# Nanobody substitutions against a Bacilli N-6 adenine-specific DNA methylase

The surface this nanobody covers on its target, an N-6 adenine-specific DNA methylase from Bacilli, spans an acidic N-terminal helix, nearby loops, a strand and a helical region near the C-terminus. Every structure and binding effect described here is computed rather than measured.

Target sequence: MDQELKDSIMGALELVIDPELGVDIVNLGLVYDVEMDEEGKATVTMTLTSMGCPLAGTIVDQVKRALADIPEVKETDVNIVFNPPWSKDMMSRYAKIALGIR

Starting nanobody: QVQLQESGGGLVQPGGSLRLSCAASGFTFSRHGMYWVRQAPEKGLEWVSTIKSLRGPTYYKDSVKGRFTVSRDNAKNTLYLQMNSLKPEDAAQYYCAKLNYGLGPYGGLDWSRGQGTQVTVSS

Numbering is sequential along each chain, not by an antibody scheme. All substitutions are in the binder, and each design is compared with the template, the best design so far.

## p.Tyr35Thr and p.Ser53Phe

Q: What if CDR1 loses a ring and CDR2 gains one?

A: The pair is predicted to be strongly deleterious. Phe53 trades serine's hydrogen bond to the target's Gly11 backbone for broader packing. Thr35 loses tyrosine's hydrogen bonds to target Glu14 and Asn27, plausibly the greater cost.

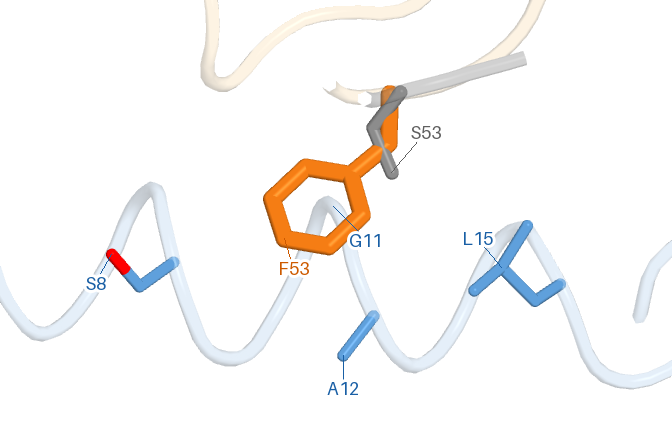
p.Ser53Phe (old side chain gray, new orange) beside target Gly11, Ala12 and Leu15 (blue). Dashes in these pictures mark polar contacts in a single prediction; some don't hold up in repeat predictions, and the text doesn't count them.

## p.Tyr35Phe and p.Leu103Lys

Q: How does removing a CDR1 hydroxyl combine with charging CDR3?

A: The prediction is strongly deleterious. Phe35 still meets target Tyr94 but cannot hydrogen-bond to Glu14 or Asn27. Lys103 gives up leucine's packing against target Lys6, Met10, Asp33 and Val34. Either loss could matter.

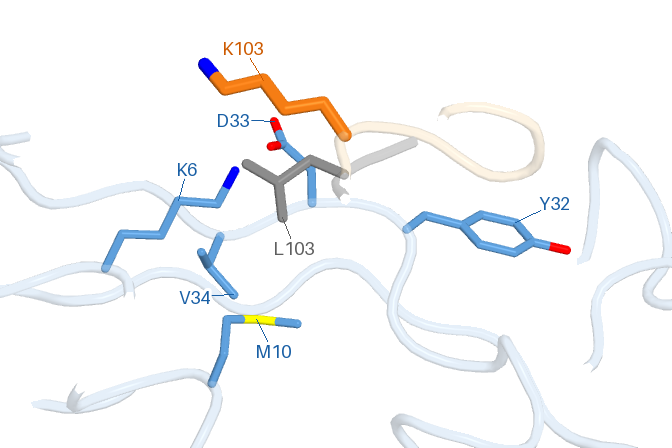
p.Leu103Lys near target Lys6, Met10 and Val34.

## p.Tyr35Gly, p.Lys52Ile and p.Leu103Lys

Q: What follows from one substitution in each CDR?

A: A severely deleterious effect is predicted, with no reliable placement on the target. Losing Tyr35's hydrogen bonds and Lys52's salt bridge to target Asp24 may remove two polar anchors at once.

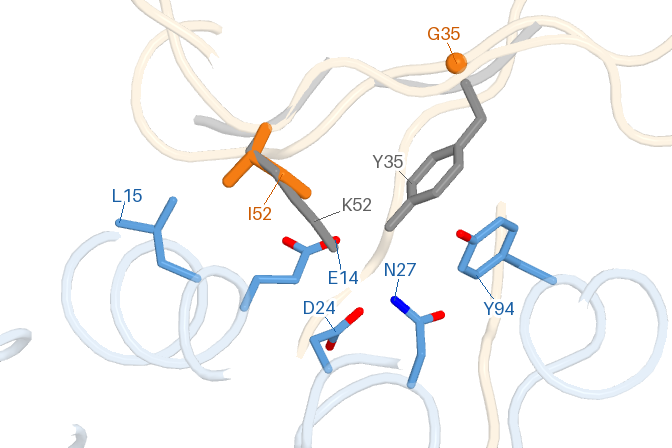
p.Lys52Ile and p.Tyr35Gly, overlaid on the template's pose, with target Glu14, Asp24 and Asn27.

## p.Gly33Phe and p.Leu109Glu

Q: What do a CDR1 ring and a CDR3 acid do?

A: They are predicted to be highly deleterious, leaving the pose uncertain. Gly33's backbone previously bonded to target Glu14, and Leu109 touched target Ser92. Crowding by phenylalanine is one possible cause.

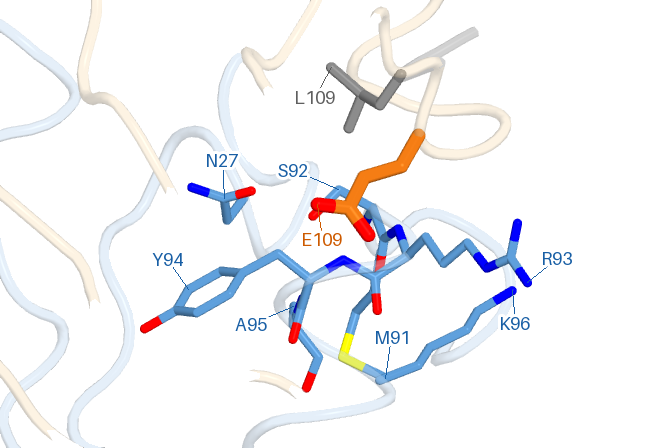
p.Leu109Glu, overlaid on the template's pose, near target Ser92 and Lys96.

## p.Ser53Thr, p.Tyr59Thr and p.Tyr101Trp

Q: How do two CDR2 threonines and a CDR3 tryptophan fare?

A: Modelling finds them strongly deleterious and yields no dependable complex. Tyr101 lies along the target's first helix and hydrogen-bonds to its Glu14, a fit that bulkier tryptophan may not reproduce.

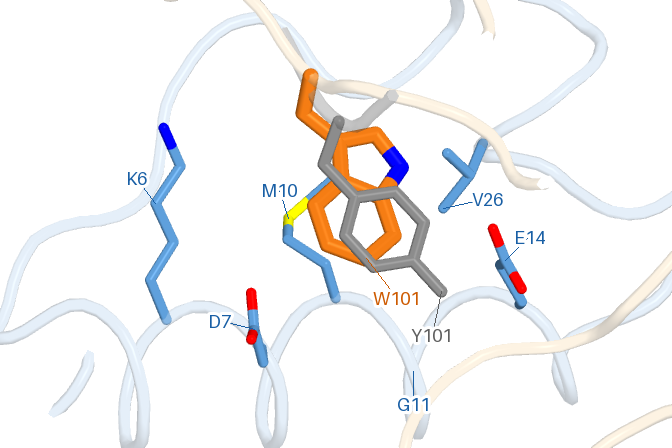
p.Tyr101Trp with target Asp7, Met10 and Glu14.

## p.Gly33Ala, p.Ser53Tyr and p.Leu109Gln

Q: What if CDR1 and CDR2 gain bulk while CDR3 gains an amide?

A: This is predicted to be beneficial, and all three enter the template. Where leucine touched target Ser92, Gln109 hydrogen-bonds to target Lys96 and the backbone of Asp89, Met90 and Met91. Tyr53 covers target Gly11, Ala12 and Leu15, where small residues leave room for a ring. These gains may outweigh the hydrogen bonds lost at binder positions 33 and 53.

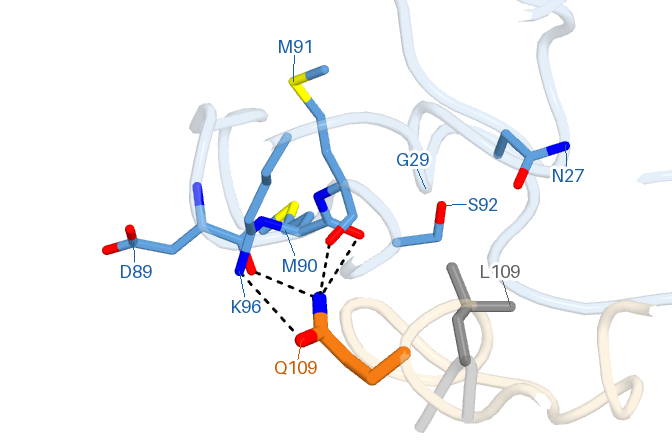
p.Leu109Gln with target Asp89, Met90, Met91 and Lys96.

## p.Pro105Ser and p.Trp111Phe

Q: What comes of trimming two CDR3 residues?

A: The predicted effect is neutral, and the template stays. Ser105 loses proline's packing on target Tyr32, Pro84 and Met90. Phe111 drops a hydrogen bond to target Ser92 but still rests against it and Tyr94, which may suffice.

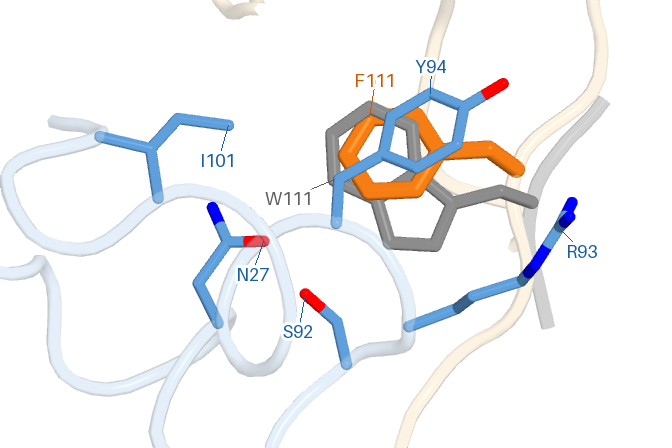
p.Trp111Phe beside target Ser92 and Tyr94.

## p.His32Asn, p.Tyr35Gln and p.Leu103Ile

Q: What about two CDR1 amides and a CDR3 isoleucine?

A: Together they are predicted to be deleterious. Asn32 gains a hydrogen bond to target Asp7, while Ile103 only grazes target Lys6. Gln35 loses the bonds to target Glu14 and Asn27, suggesting that polarity without tyrosine's reach is insufficient.

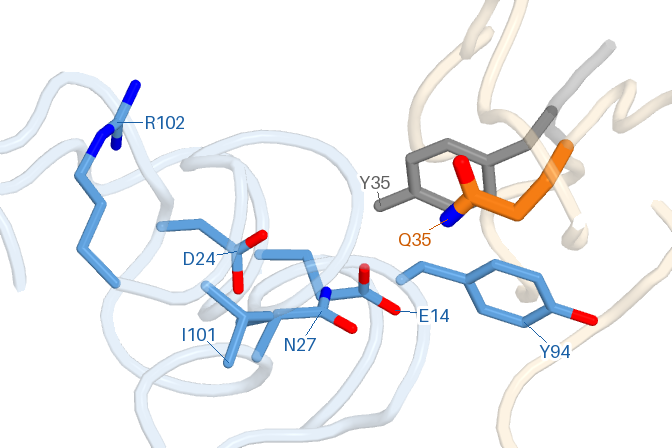
p.Tyr35Gln with target Glu14, Asn27 and Tyr94.

## p.Lys52Tyr, p.Tyr59Lys and p.Leu103Asn

Q: What if CDR2's lysine and tyrosine swap places alongside a CDR3 asparagine?

A: The computed effect is deleterious. Tyr52 keeps lysine's packing but loses its hydrogen bonds and its salt bridge to target Asp24. Lys59 gives up packing on target Arg102. Asn103's new bond to target Lys6 apparently cannot compensate.

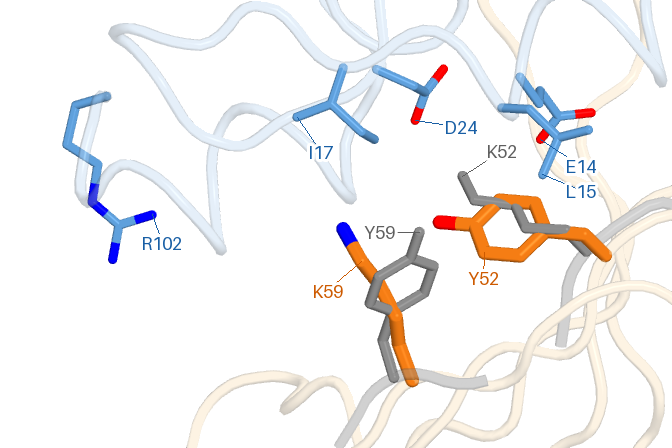
p.Lys52Tyr and p.Tyr59Lys near target Glu14, Asp24 and Arg102.

## p.Thr28Asn and p.Leu103Pro

Q: How do a CDR1 amide and a CDR3 proline fare?

A: They are predicted to be beneficial, and both join the template. Asn28 hydrogen-bonds to target Asp7, which threonine only brushed. Pro103 loses contact with target Lys6, and binder Gly104 loses its backbone bond to target Tyr32. The new bond or a stiffer loop may explain the gain.

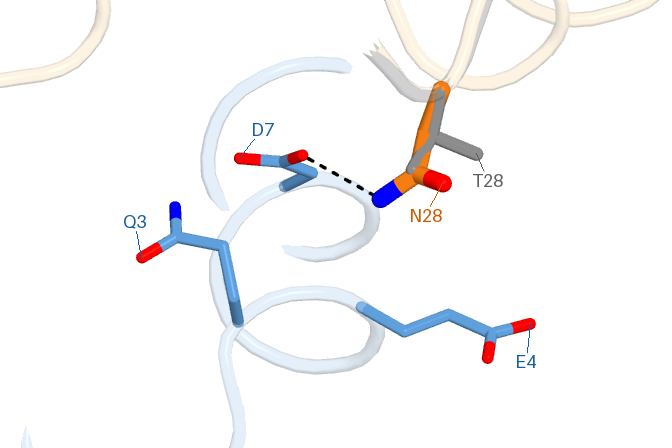
p.Thr28Asn beside target Glu4 and Asp7.

## p.Lys52Leu and p.Tyr101Arg

Q: What if a positive charge moves from CDR2 to CDR3?

A: The move is predicted to be strongly deleterious, and no trustworthy pose emerges. Leucine cannot replace Lys52's bonds to target Asp24 and the Glu14 and Arg102 backbones, while arginine may fit the helix less well than Tyr101.

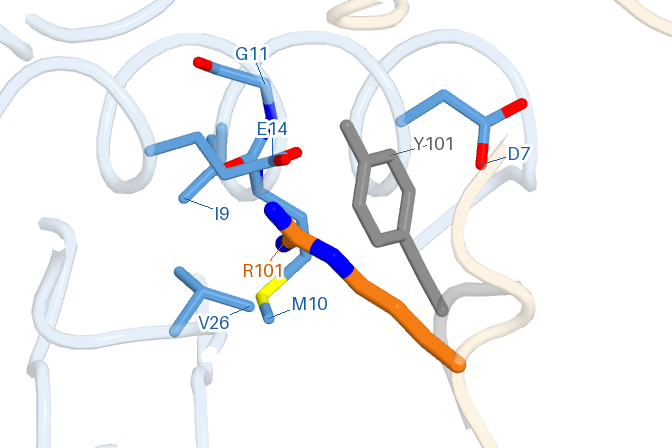
p.Tyr101Arg, overlaid on the template's pose, with target Asp7, Met10 and Glu14.

## p.Leu99Arg, p.Tyr101Arg and p.Trp111Phe

Q: How does CDR3 respond to two arginines and a smaller ring?

A: The prediction is highly deleterious. Arg99 gains a salt bridge to target Glu14, but Arg101 loses tyrosine's helix contacts and Phe111 retains only target Tyr94. Complementary charge seems a poor replacement for that packing.

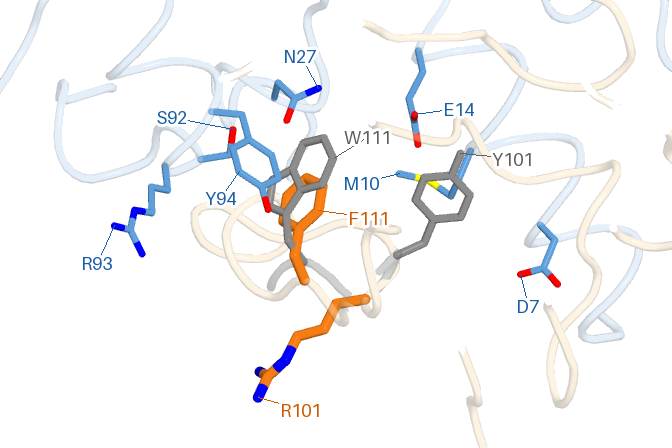
p.Trp111Phe and p.Tyr101Arg with target Met10, Glu14, Ser92 and Tyr94.

## p.Tyr53Ser, p.Gly107Asn and p.Trp111Leu

Q: What if CDR2's serine returns alongside two CDR3 changes?

A: A strongly deleterious effect is computed. Ser53 merely skims the target helix, and Leu111 trades target Ser92, Tyr94 and Ile101 for Arg93. Losing both rings probably outweighs Asn107's new bond to the target's Val31 backbone.

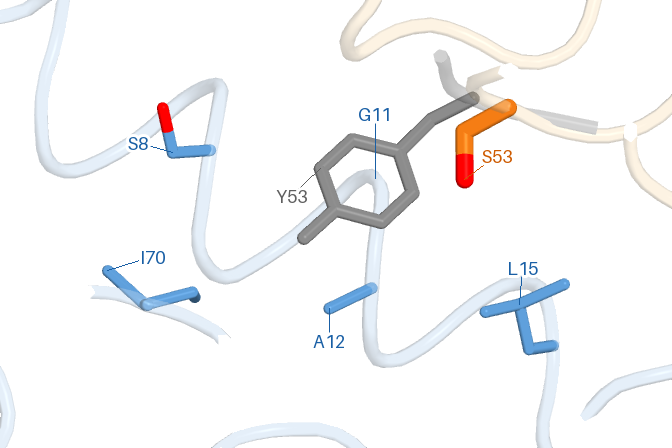
p.Tyr53Ser near target Gly11, Ala12 and Leu15.

## p.His32Arg, p.Tyr53Trp and p.Gly107His

Q: What happens when every CDR gains a larger residue?

A: The design is predicted to be severely deleterious. Arg32 adds salt bridges to target Asp7 and Glu14, Trp53 keeps tyrosine's packing, and His107 reaches target Val31 and Tyr32. The contacts explain this poorly, although binder Tyr35 does lose its bond to target Glu14.

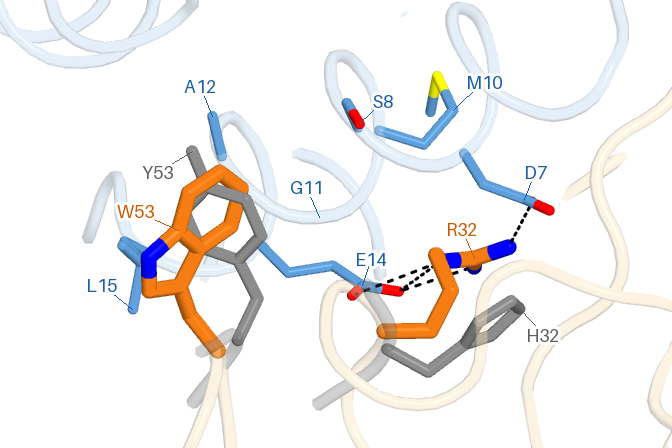
p.Tyr53Trp and p.His32Arg with target Asp7, Glu14 and Leu15.

## p.Tyr106Gly and p.Gly107Leu

Q: What if bulk shifts one position along CDR3?

A: The shift is predicted to be deleterious. Position 106 makes little contact either way, and Leu107 gains packing on target Met10, Val31 and Tyr32. Binder Tyr101 loses target Gly11, but the contacts offer no clear cause.

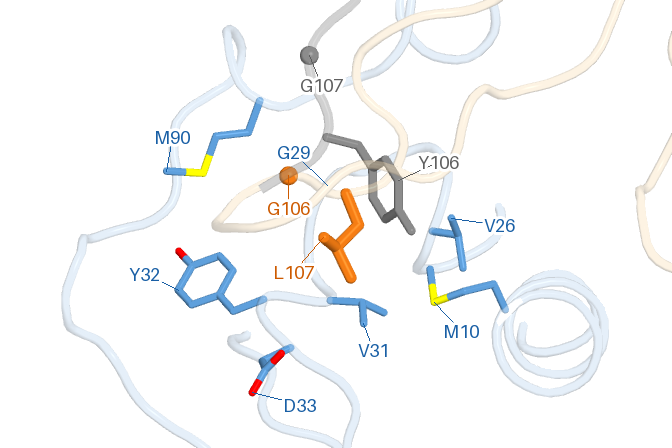
p.Tyr106Gly and p.Gly107Leu near target Met10, Val31 and Tyr32.

## p.Lys52Glu and p.Leu99Val

Q: How does reversing a CDR2 charge combine with shortening a CDR3 residue?

A: The modelled result is strongly deleterious, without a credible pose. Glu52 would probably repel target Asp24 and Glu14, and valine may not reach target Val26 as leucine does.

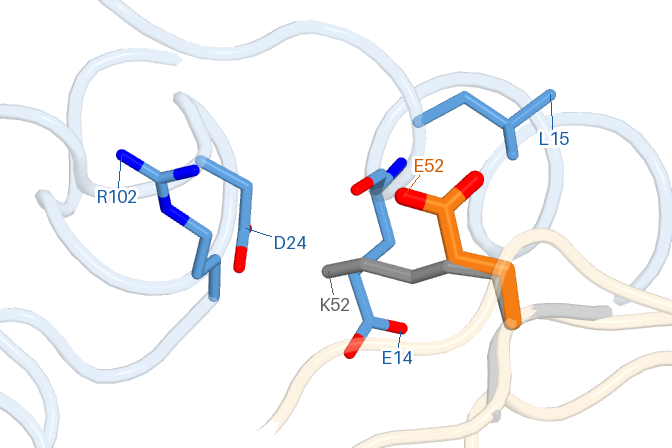
p.Lys52Glu, overlaid on the template's pose, beside target Glu14 and Asp24.

## p.Tyr59Asp, p.Tyr101Gln and p.Gly108Gln

Q: What do a CDR2 acid and two CDR3 glutamines do?

A: They are predicted to be highly deleterious, and the binder shifts. Asp59 loses target Arg102, Gln108 finds no stable partner, and Gln101 keeps only target Met10. Reduced helix contact is a likely contributor.

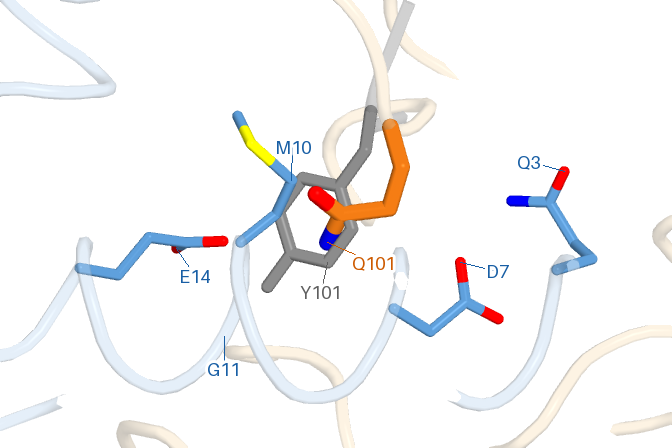
p.Tyr101Gln with target Asp7, Met10 and Glu14.

## p.Arg31Gly, p.Leu99Tyr and p.Tyr106Asp

Q: What if CDR1 loses an arginine while CDR3 changes twice?

A: The combination is predicted to be strongly deleterious, with placement unresolved. Glycine cannot make Arg31's salt bridge to target Glu4, Tyr99 may crowd target Val26, and Asp106 adds negative charge near an acidic surface.

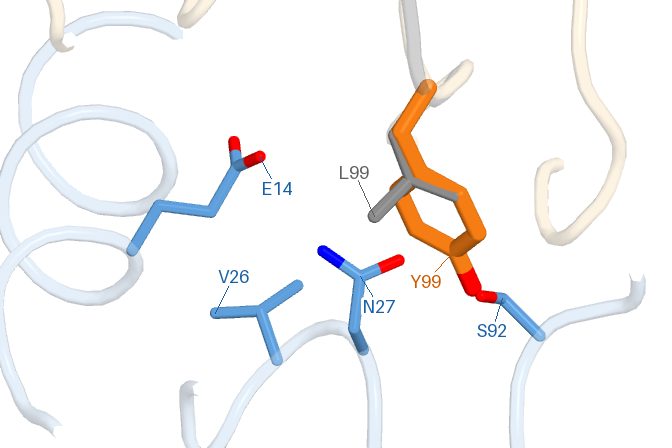
p.Leu99Tyr, overlaid on the template's pose, near target Glu14 and Val26.

## What this target wants from a binder

The best design carries p.Thr28Asn, p.Gly33Ala, p.Ser53Tyr, p.Leu103Pro and p.Leu109Gln, together predicted to be strongly beneficial relative to the start.

Final sequence: QVQLQESGGGLVQPGGSLRLSCAASGFNFSRHAMYWVRQAPEKGLEWVSTIKYLRGPTYYKDSVKGRFTVSRDNAKNTLYLQMNSLKPEDAAQYYCAKLNYGPGPYGGQDWSRGQGTQVTVSS

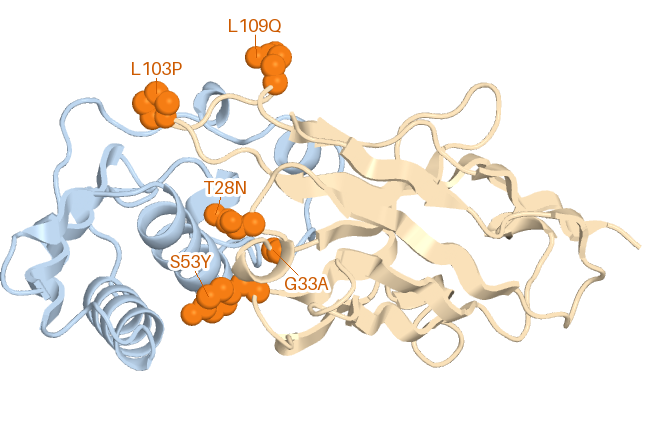
The final complex, with the target pale blue, the binder pale orange and side chains that differ from the start as orange spheres.

The predictions favor a polar core around target Glu14: binder Tyr35 also reaching target Asn27, Lys52 pairing with target Asp24, and Tyr101 lying along the helix. Every design replacing one of these fares worse, though always alongside other substitutions.

Around that core, they favor binder Tyr53 over target Gly11, Ala12 and Leu15, hydrogen-bond donors at 28 and 31 facing target Asp7 and Glu4, and an aromatic residue at 111 against target Tyr94, which framework Val37 and Leu45 also cover. Position 103 need not touch the target, and Gln109's hydrogen bonds are not evident in the final interface, so its role is uncertain.

They disfavor removing the charge at 52, stripping the helix-facing tyrosines, and adding salt bridges or bulk at the expense of the existing network around target Glu14.